Engineer: The target is an anti-sigma factor antagonist from Bacillaceae: MNILIDVRDLNDSKYVTIRGEIDVYTAPELKEQLLPISEMEKVNMIVDLRGVSYLDSTGLGVFIGIFKNVQKNHGEFKLVGLSERLERLFSITGLSEIMTIERKLEGELT

The starting nanobody, numbered sequentially, is: QVQLVESGGGLVQAGGSLRLSCAASGSIAGMALMGWYRQAPGKQRELVAAITSSGDTVYADSVKGRFTLSRDNAKNTVYLQMNSLKPEDTAVYYCNVLLSDSYWGQGTQVTVSS

The two are predicted to dock like this:
Amino acid sequence: MNILIDVRDLNDSKYVTIRGEIDVYTAPELKEQLLPISEMEKVNMIVDLRGVSYLDSTGLGVFIGIFKNVQKNHGEFKLVGLSERLERLFSITGLSEIMTIERKLEGELT
Amino acid sequence: QVQLVESGGGLVQAGGSLRLSCAASGSIAGMALMGWYRQAPGKQRELVAAITSSGDTVYADSVKGRFTLSRDNAKNTVYLQMNSLKPEDTAVYYCNVLLSDSYWGQGTQVTVSS
Repeated sequence: MNILIDVRDLNDSKYVTIRGEIDVYTAPELKEQLLPISEMEKVNMIVDLRGVSYLDSTGLGVFIGIFKNVQKNHGEFKLVGLSERLERLFSITGLSEIMTIERKLEGELT
Repeated sequence: QVQLVESGGGLVQAGGSLRLSCAASGSIAGMALMGWYRQAPGKQRELVAAITSSGDTVYADSVKGRFTLSRDNAKNTVYLQMNSLKPEDTAVYYCNVLLSDSYWGQGTQVTVSS
């Protein structure tokens, strides 16, 4: 029922790591933590989903809202580290044609 | 189970406008993500726009600035206002609830003549 959200500065980017399940019970906390970042002018926001085991339509709605805010503030928003299941989810919905999804993060640092 | 019925399509000249409606048989107030898709002959179905329960919207690049998606939860309806229509917007338009079992209806035909 809980998620772990870590935010760090990586070069000129806000790198967000999420672990757990994103659903109706956890989405409010996710939104609360990501919304301030999304409102930064020209933010480069990278969200790493490798630790995400479940994502439903409520969670997708949060990411859409965050993406909209980042674009409104002239930033960039990218999803990375998706499992095959999550990649298929974004492909089936068509959201992969609208949002930036990277299969492998080159030069990734931990 | 929610049933979705598209309407509002038709024949319109380039530069014209149409407003599509997606009426739901059940409440959409708790539906987190709804969207409009379109499929032209010989093409794959593509997402045109999506709207969250809070009203946040995203659009395909090909329609940004011309299409506006809105929802009226009291009427259980989602609207796609299409302005400055182009011949390449010609397609059958479908609405759906994203990430649920797909219940594709017959859609509504939009034909834009030059």

Analyst: All structures and effects on binding here are a model's predictions, not measurements.

Engineer: Would the binder mutations G55Q, D56Y, T57Y and V58Y disrupt binding?

Analyst: Yes, predicted binding is severely disrupted. In the starting design's CDR2, D56 lies against target G65 and K68, V58 meets target I64, F67 and I98, and G55 and T57 graze target K68. The variant has no reliable pose. Larger side chains may crowd this surface, but no single mutation can be blamed.

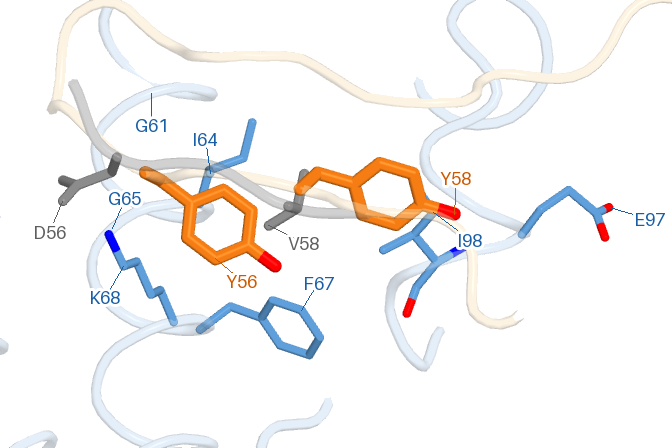
V58Y and D56Y overlaid on the earlier pose near target I64, G65, F67 and K68, with old side chains gray, new ones orange and target residues blue. Here and below, any dashes link polar atoms that lie close in one sampled model; the text follows the consensus of the predictions, so the two can differ.

Engineer: How do L33R, T57L, V58F and Y59L together compare with the running best?

Analyst: They probably underperform it by far. Binder L33, in CDR1, rests against target L60 and I64, while binder Y59 skims target I98. The model cannot place the variant confidently. A charge in L33's greasy surroundings is one suspect, and extra bulk at binder 58 another.

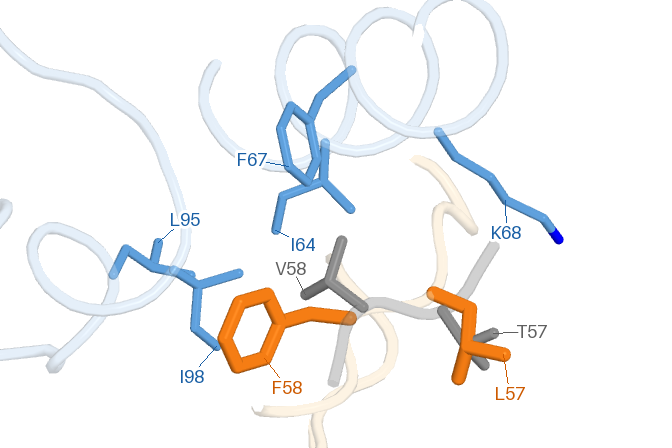
V58F and T57L overlaid on the earlier pose near target I64, F67, K68 and I98.

Engineer: What does D56L do to binding?

Analyst: It weakens predicted binding. The binder's aspartate touches target G65 and K68, whereas leucine only brushes G65. Losing a negative charge beside that lysine may be the cost.

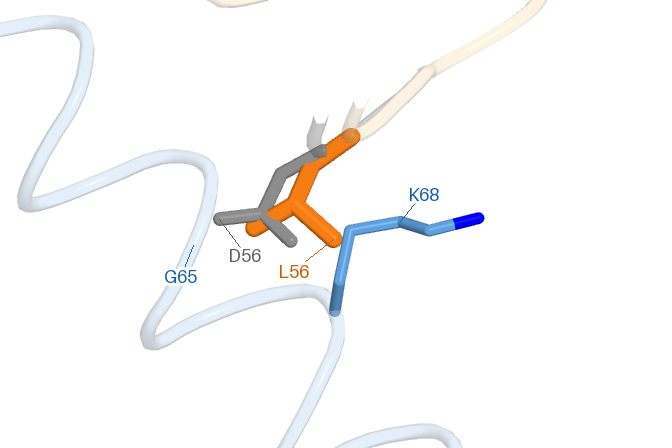
D56L beside target G65 and K68.

Engineer: Characterise the effect of A32L, T57K, L99N and S100D.

Analyst: Very unfavourable in the prediction. Binder A32 sits against target S57 and T58, and binder L99, in CDR3, reaches target D56, S57, L60, L89 and T93. No dependable pose remains. The leucine may be too big for alanine's place, or the new lysine may repel target K68, but this step cannot separate the causes.

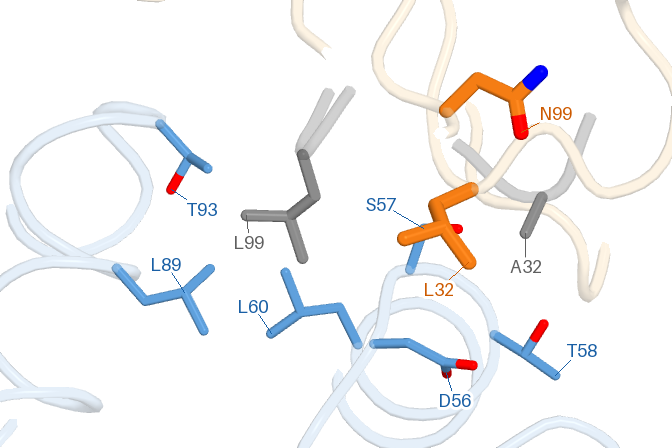
L99N and A32L overlaid on the earlier pose near target S57, T58, L60 and T93.

Engineer: Would S100K disrupt binding?

Analyst: No, it is predicted to enhance binding and becomes the running best. Binder S100, in CDR3, has no consistent contact, while lysine lightly touches target Y54. Binder L98 also gains contact with target S57. The lysine's own contact explains little, so the benefit may come from how the loop settles.

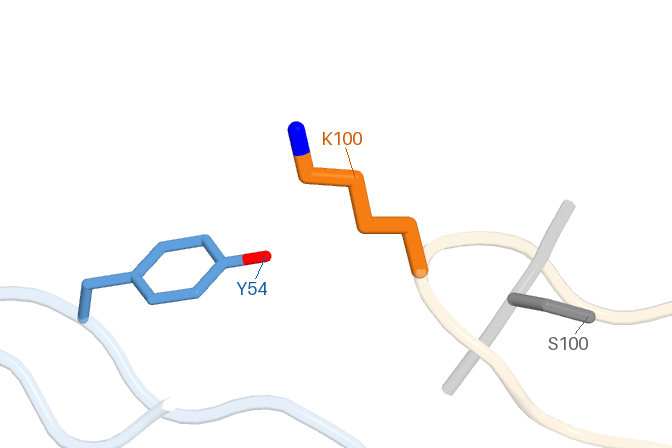
S100K near target Y54, with the old binder overlaid on the new pose.

Engineer: Evaluate L33F against the running best.

Analyst: It probably underperforms. Binder L33 now leans on target I64. Phenylalanine keeps that contact and adds target L95, but binder D56 loses target G65 and binder V58 loses target F67. The larger ring seems to gain locally while nudging CDR2 out of place.

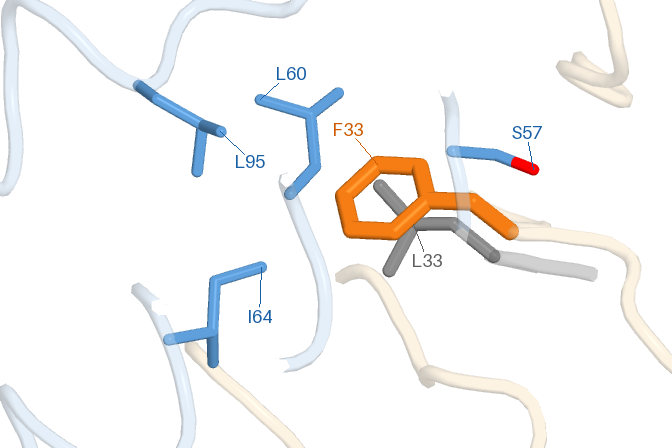
L33F among target S57, L60, I64 and L95.

Engineer: What does L33Q do?

Analyst: It greatly weakens predicted binding. Leucine's contact with target I64 gives way to an uncertain pose. Glutamine's amide needs hydrogen-bond partners, which this hydrophobic spot probably cannot supply.

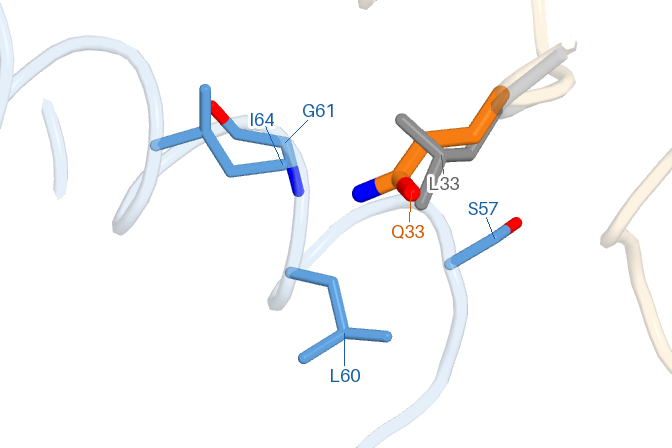
L33Q overlaid on the earlier pose near target L60, G61 and I64.

Engineer: What is the effect of T52M, Y59L, L98Q and K100L together?

Analyst: Strongly unfavourable, the model suggests. Binder T52, in CDR2, fits against target G61 and I64, and binder L98 touches target S57 and makes a backbone hydrogen bond to it. The variant finds no convincing placement. Methionine may overfill the space above the glycine, though this step also undoes the helpful K100.

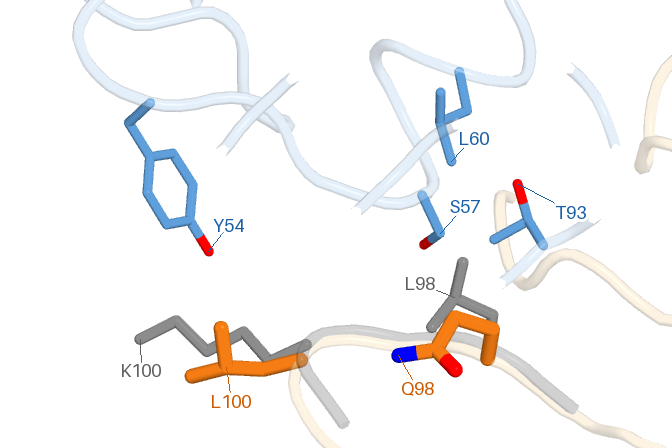
L98Q and K100L overlaid on the earlier pose near target Y54, S57, L60 and T93.

Engineer: Would L98E disrupt binding?

Analyst: Yes, severely in the prediction. Glutamate could in principle keep binder L98's backbone bond to target S57, yet the pose becomes unreliable. That points to the side chain: a charge may be costly where leucine sits against the target or supports CDR3.

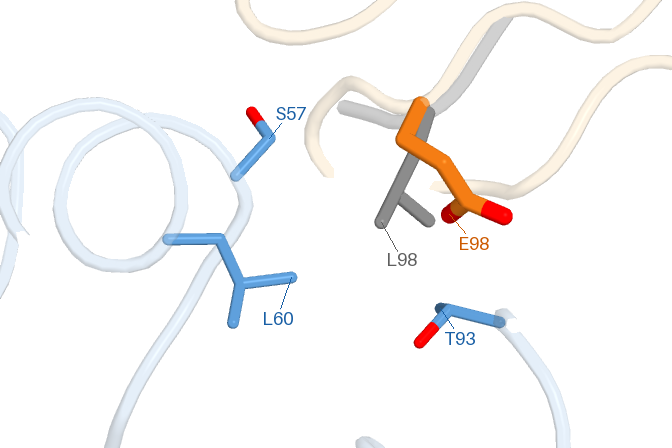
L98E overlaid on the earlier pose near target S57, L60 and T93.

Engineer: Evaluate L33F, T57I, Y59I and K100Y against the running best.

Analyst: They probably fall far below it. Binder T57 makes a backbone hydrogen bond to target K68 in the running best, but the variant's contacts are too uncertain to read. L33F is already unfavourable alone and K100 is lost again, so this says little about either isoleucine.

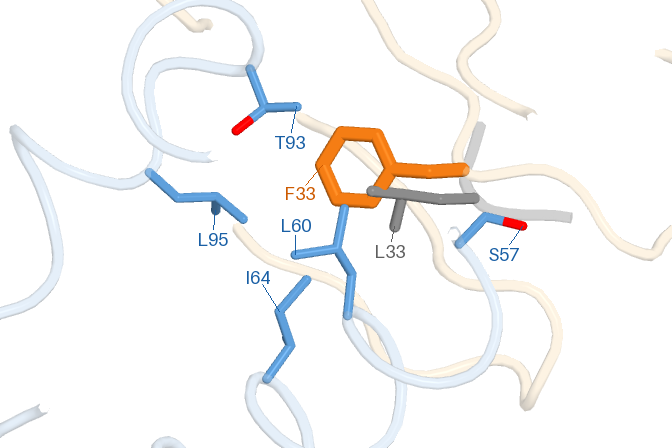
L33F near target L60, I64, T93 and L95.

Engineer: What does V58S do to binding?

Analyst: It sharply weakens predicted binding. The binder's valine nestles against target F67 and I98, and with serine no credible pose emerges. A small polar side chain presumably leaves that hydrophobic patch poorly covered.

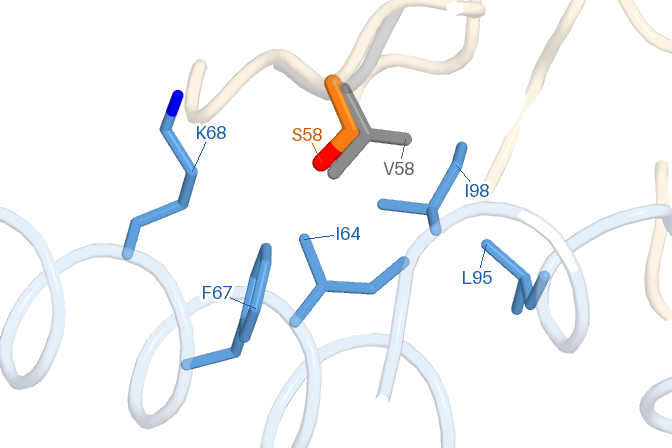
V58S overlaid on the earlier pose near target I64, F67 and I98.

Engineer: Characterise the effect of T57P.

Analyst: Unfavourable: modelled binding suffers. Proline preserves the backbone hydrogen bond to target K68, but neighbouring binder D56 loses contact with target G65. The rigid ring may bend CDR2 away from the helix.

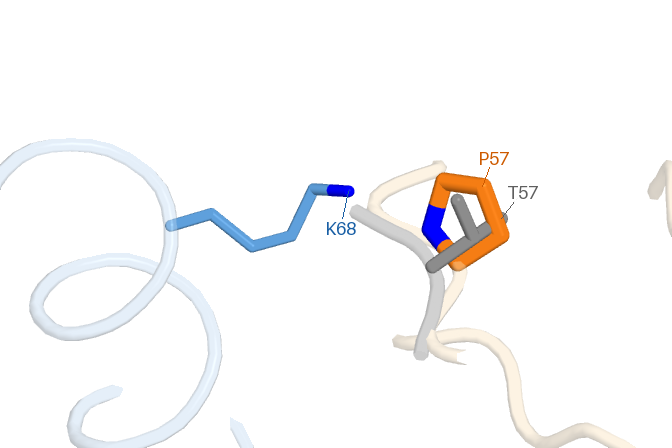
T57P beside target K68.

Engineer: Would L33K, D56Y, Y59I and L98I disrupt binding?

Analyst: Yes, the predicted loss is large. These positions meet target I64, G65, I98 and S57 respectively, and the variant cannot be positioned with confidence. A lysine facing target I64 or a tyrosine crowding target G65 could be responsible, but neither is isolated.

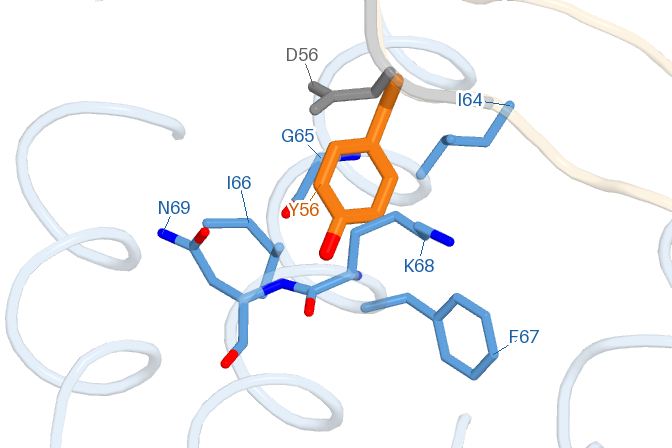
D56Y overlaid on the earlier pose near target I64, G65 and K68.

Engineer: How does M31S compare with the running best?

Analyst: It probably outperforms it, and is carried forward with S100K. Binder M31, in CDR1, only grazes target S57 and T58. Serine sits against T58 and makes a backbone hydrogen bond to S57. A smaller residue plausibly lets the loop approach this polar end of the helix.

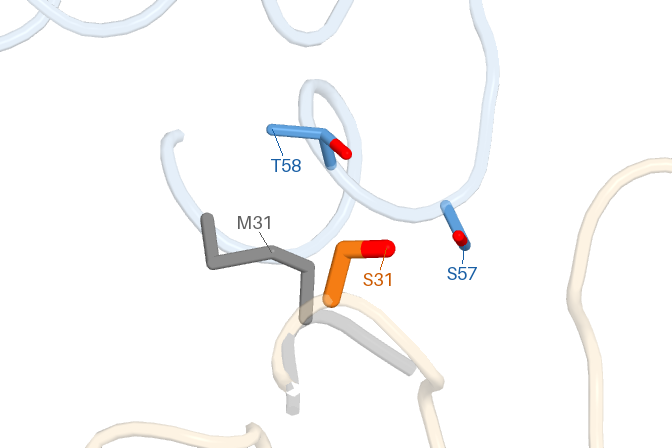
M31S beside target S57 and T58.

Engineer: What does S102M do?

Analyst: Nothing notable; predicted binding holds about steady, so it is not kept. Binder S102, in CDR3, has no lasting contact, whereas methionine reaches target I92 and T93. Why that added contact brings no clear gain is unexplained.

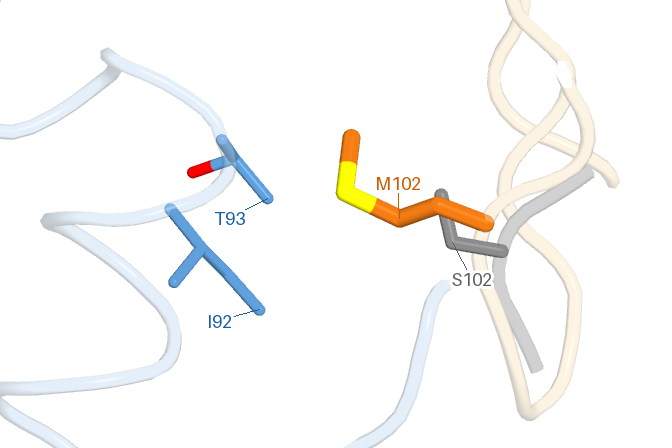
S102M beside target I92 and T93.

Engineer: Characterise the effect of L33I, T57I, L99S and S102M.

Analyst: Favourable: predicted binding improves, giving a new running best. Binder 33 trades target I64 for S57 and L60. Binder I57 retains the backbone bond to target K68, binder S99 skims target S57 as leucine does in the previous best, and binder M102 again meets target I92 and T93. Binder S31 gains a further hydrogen bond to target S57, and binder V58 gains contact with target K68. Isoleucine's branched shape may seat the loops better, but the credit belongs to the combination.

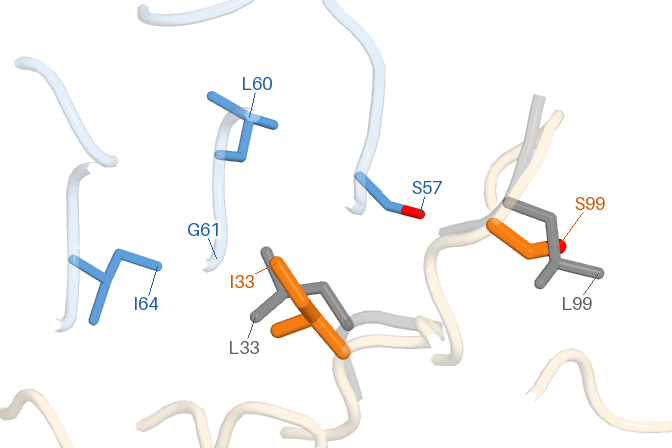
L33I and L99S near target S57, L60, G61 and I64.

Engineer: Which design is best overall?

Analyst: The one carrying M31S, L33I, T57I, L99S, S100K and S102M. It is predicted to be far better than the start, with a confidently modelled interface: QVQLVESGGGLVQAGGSLRLSCAASGSIAGSAIMGWYRQAPGKQRELVAAITSSGDIVYADSVKGRFTLSRDNAKNTVYLQMNSLKPEDTAVYYCNVLSKDMYWGQGTQVTVSS

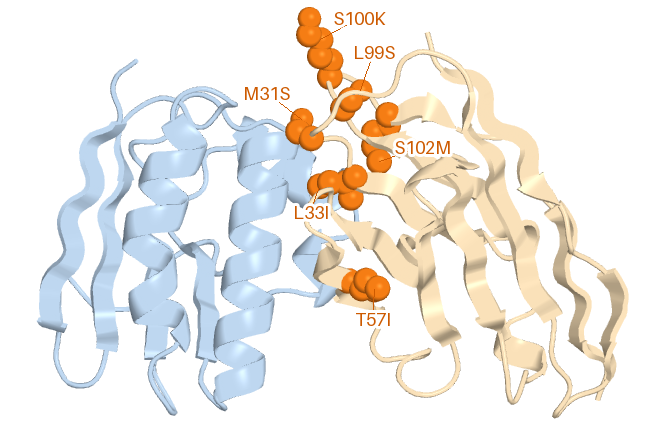
The final complex, with the target pale blue, the binder pale orange and side chains that differ from the start as orange spheres.

Engineer: What does this target want from a binder?

Analyst: The predictions favour compact side chains along the helical surface from target S57 to K68. That means a small polar residue at binder 31 for hydrogen bonds to target S57 and T58, leucine or isoleucine at binder 33 near target L60 and I64, and valine at binder 58 against target F67 and I98. Binder T52 and D56 lie over target G61 and G65, and binder 57 holds target K68 through its backbone, with threonine or isoleucine.

The framework also contributes, though it is never varied: binder Y37 hydrogen-bonds to the backbone of target T93, and binder L47 covers target G94 and I98. In CDR3, the predictions favour keeping L98 and K100, while M102 adds contact without a clear benefit alone.

They argue against polar replacements at binder 33 and 58, an aromatic ring at 33, leucine at 56, proline at 57 and a negative charge at 98. Bulky aromatics at binder 56 and 58 also look risky, though they appear only alongside other mutations.